# Mutational analysis of a minibinder against a Colletotrichum chromo domain protein

The starting design is a helical minibinder of 94 residues, set against a chromo domain-containing protein from the Colletotrichum acutatum species complex. All structures and binding outcomes described here are computed, not measured.

Target sequence: MIDCILGRWRKNLFFLRWLDGSYGWEPRKNILDQDLIRAFEADYNGFDIGVDVLGSRLKSGRLEFRLHWAGRPSSEDAWVGENEVSPRLVCRHKPEKKQKKRKRRIPR

Starting design: SNMSDRELFDFLKDLLDRIEEAIEDGDKQRVSEAINEFKEALRGDKDLQSFVERTMRERGVDEDTAVFMYMMGMLQGLAHKLRREAGESSSSSQ

Computed backbone of the complex, before any changes:
Amino acid sequence: MIDCILGRWRKNLFFLRWLDGSYGWEPRKNILDQDLIRAFEADYNGFDIGVDVLGSRLKSGRLEFRLHWAGRPSSEDAWVGENEVSPRLVCRHKPEKKQKKRKRRIPR
Amino acid sequence: SNMSDRELFDFLKDLLDRIEEAIEDGDKQRVSEAINEFKEALRGDKDLQSFVERTMRERGVDEDTAVFMYMMGMLQGLAHKLRREAGESSSSSQ
């Protein structure tokens, strides 16, 4: 029983969390719940797995995110538009119930 | 590394395509073989090692899955970089 879709590789391979907390990859054809796929894909299917969100900003009224791609040097970190990242990126990479992501940013 | 961004992209894309096909076929041996080819190419890269250790600890996934996630990040980053470079240079192309 699928808890949630955490990411998609290209068009056919989904990274899933099962209700028992385990993770796995399944091809599209093995996911019978079409509503789950449709809900996931209704959001912009941009960067998700293998990407870290380092921060956010408003630039000319547009929300942007600072991304780091795994395996790439920090010199390639970049600001991308909100429409270029999966809205669930942060949720997919951490438990939602705790700590770091629920806290307000600490002023410097 | 001596590989250009395009060469690295093509290498990663080939391996990731093979992993996708292997998973669709249920063939764990071919998944492991492609992941091992990647690990050989990096030869104990410390960034890979650190990412894998952290990902296994934090997400409870096995090593091959952590390596697979790293490869996806690399390919996505390269694709983004190459797409931006092509977009910047192709504004006048037909």

Helix 4 of the binder supplies most of the interface. Its T65, F68, M69, M72 and L75 cover a hydrophobic surface formed by target W9, F15, W25 and I49. Binder M74 and Q76 hydrogen-bond to the backbones of target A70 and I49, respectively, while H80 rests against target F47 and W69. Helix 1 lies alongside target W9 and L13, and its D5 and D17 form salt bridges with target R72 and R10.

Mutations always refer to the binder. Each design is made from, and compared with, the working design, which is the best one up to that point.

## 1. K13M+F68R+G77F

K13, in helix 1, lies near the like charge of target R10. In helix 4, F68 rests on target W25, and G77 grazes target W69 and R72. Predicted affinity falls sharply relative to the working design, and the mutations are discarded.

The binder can no longer be placed reliably, so the new contacts are unknown. A charge on the hydrophobic surface or a bulky ring in place of glycine could each be responsible.

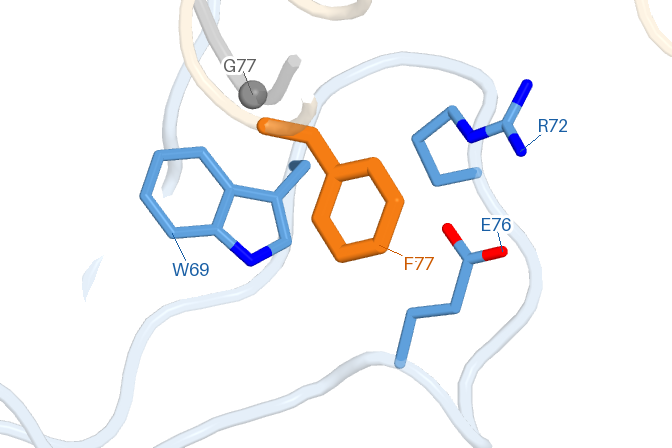
G77F near target W69, R72 and E76, with the old side chain in gray, the new one in orange and target residues in blue. These views use one predicted model apiece and draw its polar contacts as dashes; the discussion ignores those that don't recur across predictions.

## 2. L16M+R59Q+R84A

L16, in helix 1, lies against target W9. R59 in helix 3 brushes target F15 and Y23, and R84 in helix 4 brushes target A78. Neither the variant nor the working design is predicted to bind better, so the working design stays.

M16 keeps the W9 contact, Q59 still skims Y23, and A84 has no lasting partner. Methionine seems an adequate hydrophobic substitute for leucine, and the arginines probably contribute little at this stage.

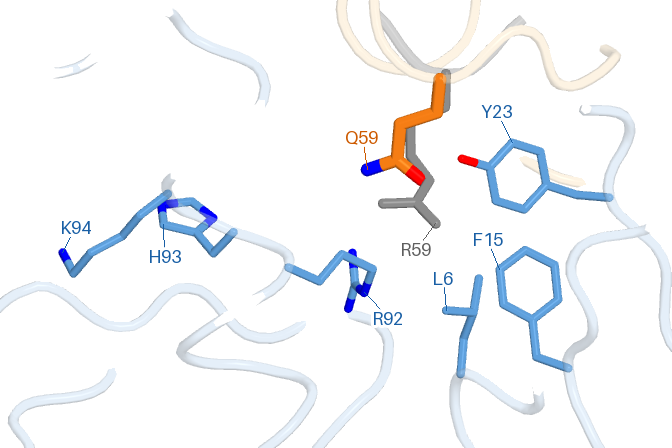
R59Q with nearby target residues, including F15, Y23 and R92.

## 3. V61A

V61 sits in the loop before helix 4 and leans on target Y23. In predicted binding, the alanine variant is on par with the working design, and it is not adopted.

A61 makes no persistent contact with the target. The contact with Y23 therefore appears dispensable in this background.

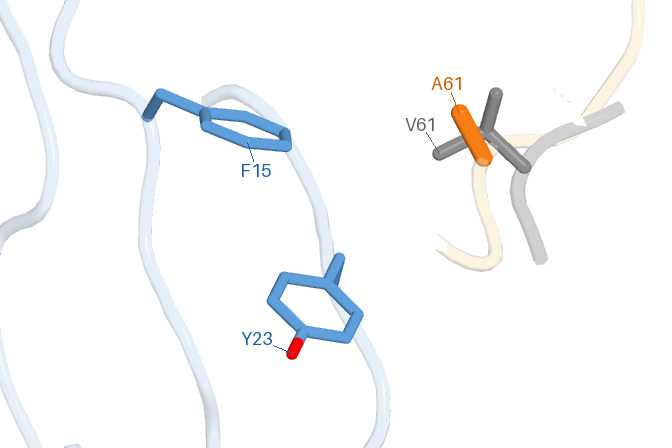
V61A beside target F15 and Y23.

## 4. V61D+L78D+K81E

Loop residue V61 touches target Y23, and L78 in helix 4 lies along target R72. K81, also in helix 4, forms a salt bridge with target E76 while sitting near the like charge of R72. The computed effect on binding is strongly unfavorable, and the set is dropped.

No dependable binding mode emerges. Acids near R72 might seem complementary, but these mutations replace hydrophobic contacts with charges and put a glutamate where E76 had a positive partner. Their individual costs cannot be separated.

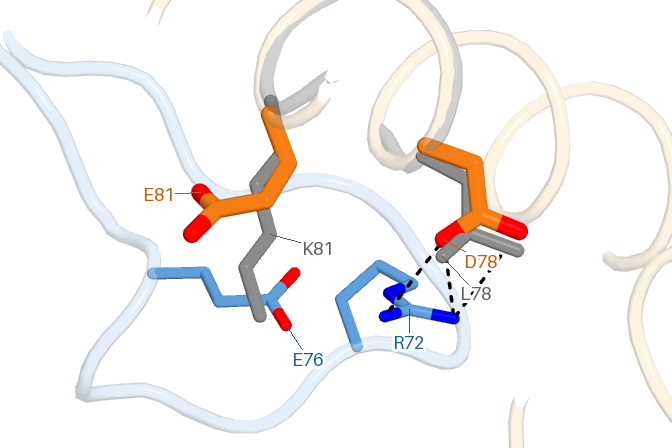
K81E and L78D beside target R72 and E76.

## 5. K13S+L75Q

K13 in helix 1 is close to the positive charge of target R10, and L75 in helix 4 contacts target W9. With both mutations applied, predicted binding is enhanced, and this variant becomes the working design.

S13 makes no regular target contact, while Q75 still lies against W9. Removing the lysine plausibly relieves repulsion, and glutamine may suit a partly exposed edge of the tryptophan. Either mutation, or both, could account for the gain.

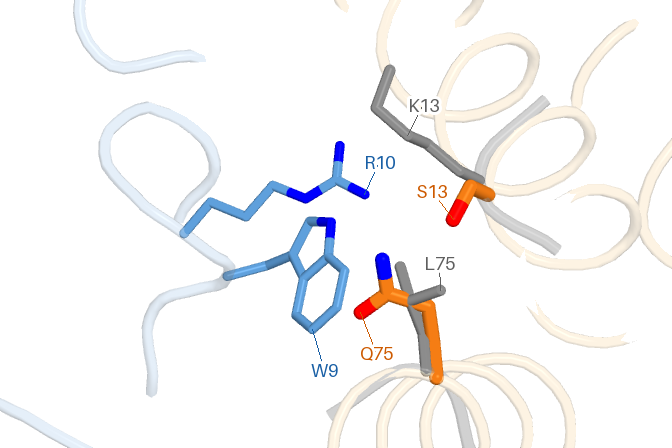
L75Q and K13S with target W9 and R10.

## 6. F51Y

F51, in helix 3, rests against target A70. In silico, the tyrosine variant looks no better or worse as a binder, and the working design keeps F51.

Y51 makes the same contact. The ring presumably does the work, with the hydroxyl tolerated but adding nothing evident.

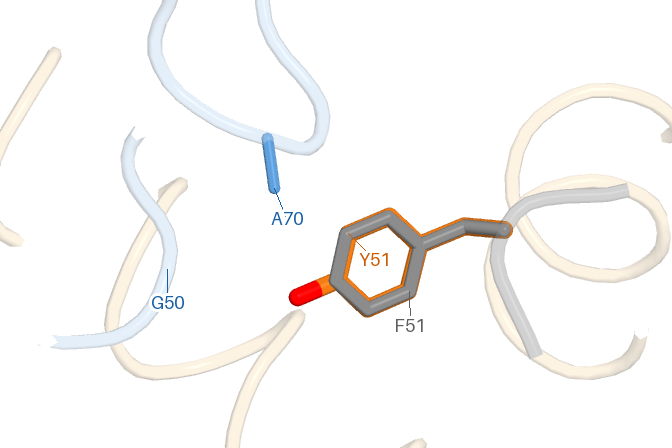
F51Y near target G50 and A70.

## 7. Q49E+M72A+Q75L

Q49, in helix 3, has no consistent target partner. In helix 4, M72 reaches target W9, W25 and I49, and Q75 adjoins W9. Modelled affinity is diminished relative to the working design, which is retained.

E49 remains out of contact and L75 touches W9. A72 keeps W9 but loses W25 and I49, while binder F68 gains contact with W9. Shortening the methionine is a likely cause, although the return to leucine at position 75 or the added charge may contribute.

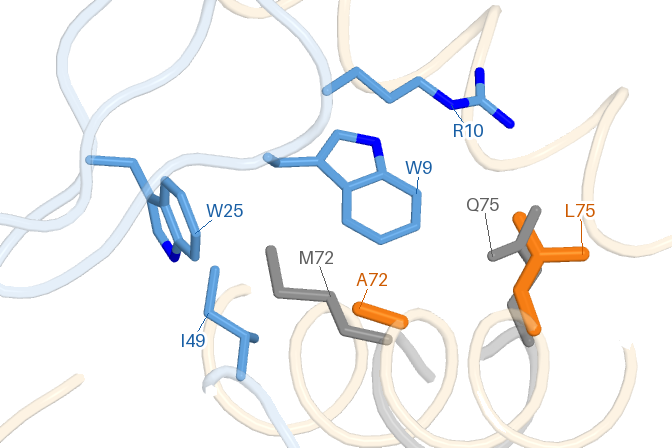
M72A and Q75L with target W9, R10, W25 and I49.

## 8. F68H

F68, in helix 4, lies against target W25. Of the working design and the histidine variant, the working design is the better predicted binder, so F68 stays.

H68 still touches W25 and even forms a hydrogen bond to it. The bond apparently fails to compensate for a smaller, more polar ring, suggesting that this position is chiefly useful for hydrophobic coverage.

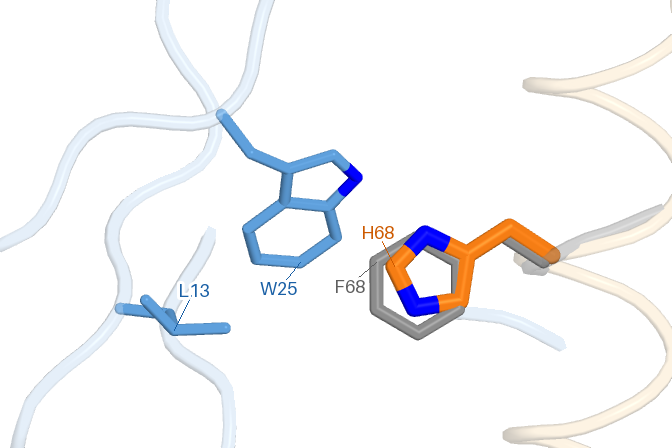
F68H beside target L13 and W25.

## 9. M72P+Q75Y

Both positions are in helix 4, where M72 spans target W9, W25 and I49, and Q75 flanks W9. The variant is expected to be an inferior binder to the working design and is set aside.

P72 and Y75 each touch W9, but position 72 no longer reaches W25 or I49. Binder H80 trades target F47 for V80, and binder R59 settles against target Y23. Proline probably both underfills the site and strains the helix, though the tyrosine's share is unknown.

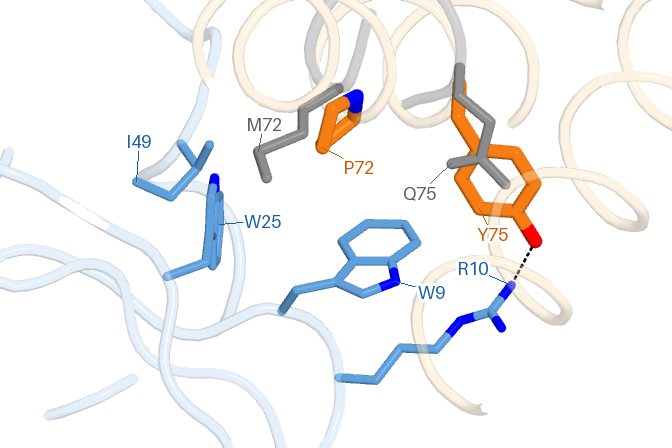
M72P and Q75Y with target W9, R10, W25 and I49.

## 10. G60V

G60, in the loop before helix 4, makes only glancing contact with target Y23. The mutation has no discernible effect on computed binding and is not carried forward.

V60 is just as marginal to Y23. The loop seems to accommodate a branched side chain without gaining useful contact from it.

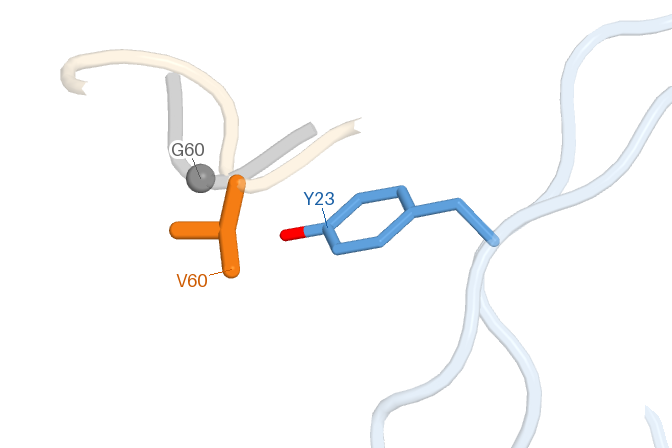
G60V near target Y23.

## 11. I23L

I23, in helix 1, contacts target L13 and W25 in the working design. With leucine in its place, predicted binding is maintained, and the working design is unchanged.

L23 meets the same residues. This patch appears to accept an aliphatic side chain of this size regardless of where it branches.

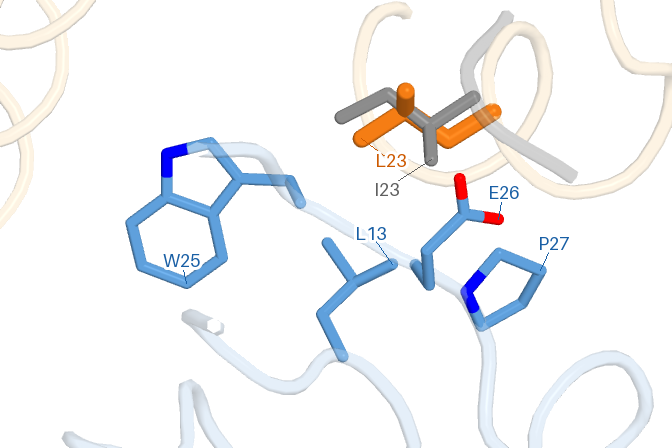
I23L with target L13, W25, E26 and P27.

## 12. M69H

M69, in helix 4, sits against target F15 and I49. In silico, the histidine variant looks like an improved binder, and it becomes the working design.

H69 preserves those contacts and extends to target W25, which it both touches and hydrogen-bonds. A flat ring may fit between these hydrophobic side chains better than methionine does. The hydrogen bond may help too, but its contribution cannot be distinguished from that of shape.

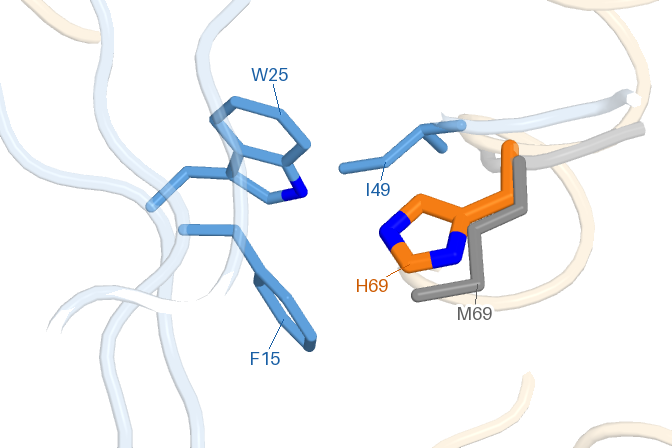
M69H among target F15, W25 and I49.

## 13. S13R+H69F

S13, in helix 1, now just grazes target R10. H69, in helix 4, contacts target F15, W25 and I49, with a hydrogen bond to W25. Predicted affinity is lower than that of the working design, and neither mutation is kept.

R13 lies at the margin of R10. F69 retains the ring contacts without the hydrogen bond, and binder Q76 loses a contact with target W9. Restoring a positive charge near R10 is a plausible liability, but this pair alone cannot assign the loss to either mutation.

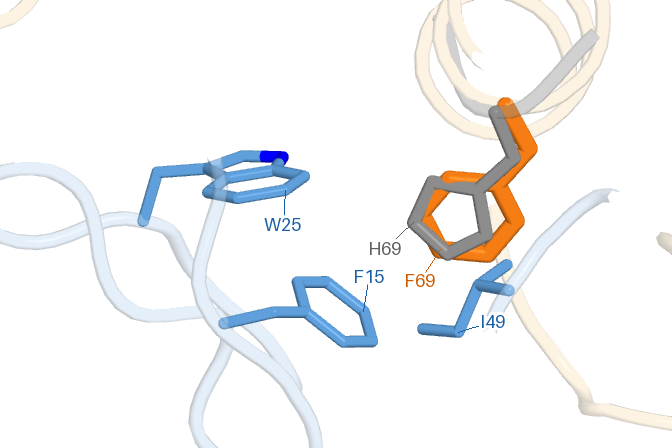
H69F among target F15, W25 and I49.

## 14. Y70M+M72Y+L78A

All three positions belong to helix 4. Y70 covers target A70 and G71, M72 meets target W9, W25 and I49, and L78 lies along target R72. The working design is predicted to be by far the better binder and stays in place.

M70 and A78 retain only faint contact with their former partners. Y72 hydrogen-bonds to the backbone of target R8 and touches W9 and I49, but loses W25. The bond from binder H69 to W25 disappears, as do the contacts of binder V61 with F15 and Q76 with W9. Binder E20 gains contact with W9, while D5 approaches the like charge of target E76. These scattered changes suggest that the binder is seated differently, and less well.

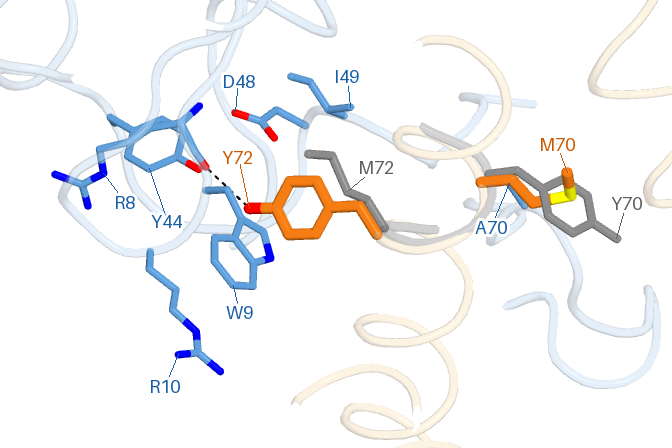
M72Y and Y70M with surrounding target residues, including R8, W9, I49 and A70.

## 15. D47Q+M72F

D47, in helix 3, skims target G71, while M72 in helix 4 lies among target W9, W25 and I49. In modelled binding, the variant is greatly inferior to the working design and is discarded.

Q47 makes firmer contact with G71, F72 keeps all of methionine's partners, and binder E24 reaches target P27. The only evident loss is the hydrogen bond from binder H69 to W25, so the contacts hardly explain so large a decline. A rigid ring may fit poorly where methionine can flex, although D47Q cannot be excluded as a cause.

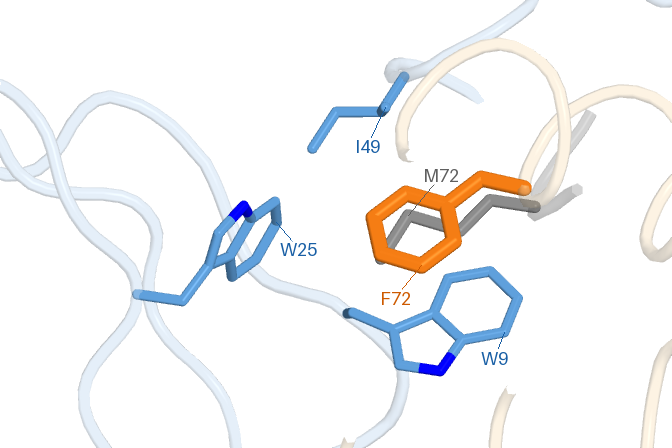
M72F among target W9, W25 and I49.

## 16. F51Y+T65Q+H69F

F51, in helix 3, contacts target A70. In helix 4, T65 now only brushes target F15 and W25, while H69 touches F15, W25 and I49 and hydrogen-bonds to W25. The combined effect on predicted binding is favorable, and the variant becomes the working design.

Y51 keeps the A70 contact, and F69 keeps the ring contacts without the hydrogen bond. The longer Q65 lies against F15 and hydrogen-bonds to the backbone of target Y23, and binder R59 also gains a backbone hydrogen bond with Y23.

F51Y was neutral alone in design 6, so the gain more likely comes from position 65, position 69 or both, though neither mutation is isolated. The result also suggests that the histidine's hydrogen bond is dispensable and that S13R contributed to the loss in design 13.

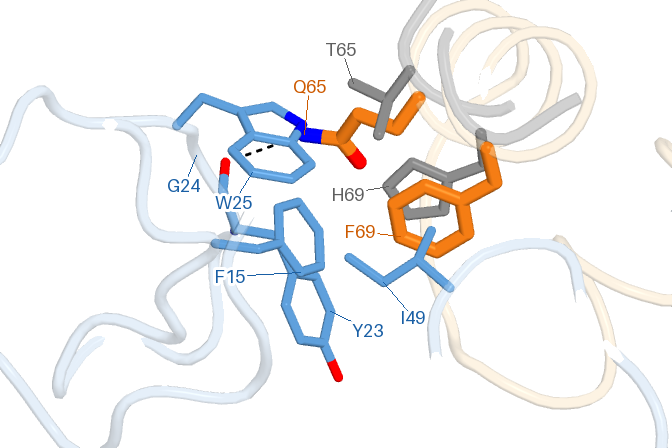
H69F and T65Q with target F15, Y23, G24, W25 and I49.

## The final design

Design 16 is the best overall. It carries K13S+F51Y+T65Q+M69F+L75Q relative to the start, is predicted to bind far better, and has a confidently modelled interface.

Final sequence: SNMSDRELFDFLSDLLDRIEEAIEDGDKQRVSEAINEFKEALRGDKDLQSYVERTMRERGVDEDQAVFFYMMGMQQGLAHKLRREAGESSSSSQ

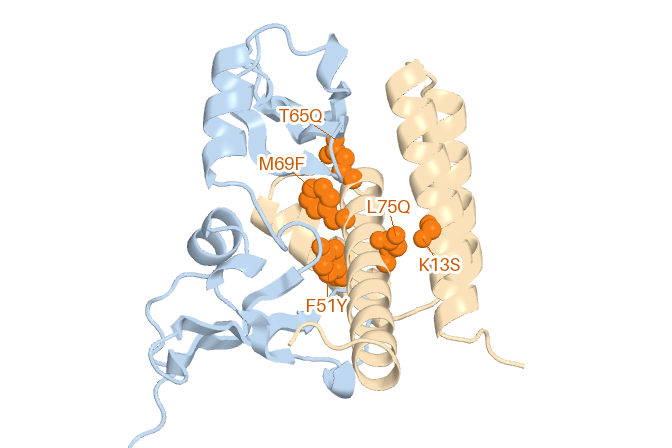
The whole final complex, with the target in pale blue, the binder in pale orange and side chains that differ from the start as orange spheres.

## What the target asks of a binder

The predictions favor close coverage of target W9, F15, W25 and I49 by helix 4. Binder position 68 prefers phenylalanine to histidine, whereas position 69 is well served by either ring. Methionine is the safest choice at 72, since every design with a smaller or aromatic residue there fares worse, albeit always with other mutations present.

Around this core, the favored design has glutamine at 65, reaching the backbone of target Y23, and at 75, beside W9. It retains the backbone hydrogen bonds made by M74 and Q76, the contacts of Y70, L78 and H80, and the salt bridges of D5, D17 and K81, although none is tested alone. Position 13 appears best small and uncharged, while positions 23, 51, 60 and 61 tolerate the modest changes tried.

The predictions argue against a positive charge facing target R10, charges in place of hydrophobic contacts, and proline within helix 4, with bulk at position 77 also suspect. An added hydrogen bond is no guarantee of better predicted binding when it comes at the expense of hydrophobic fit.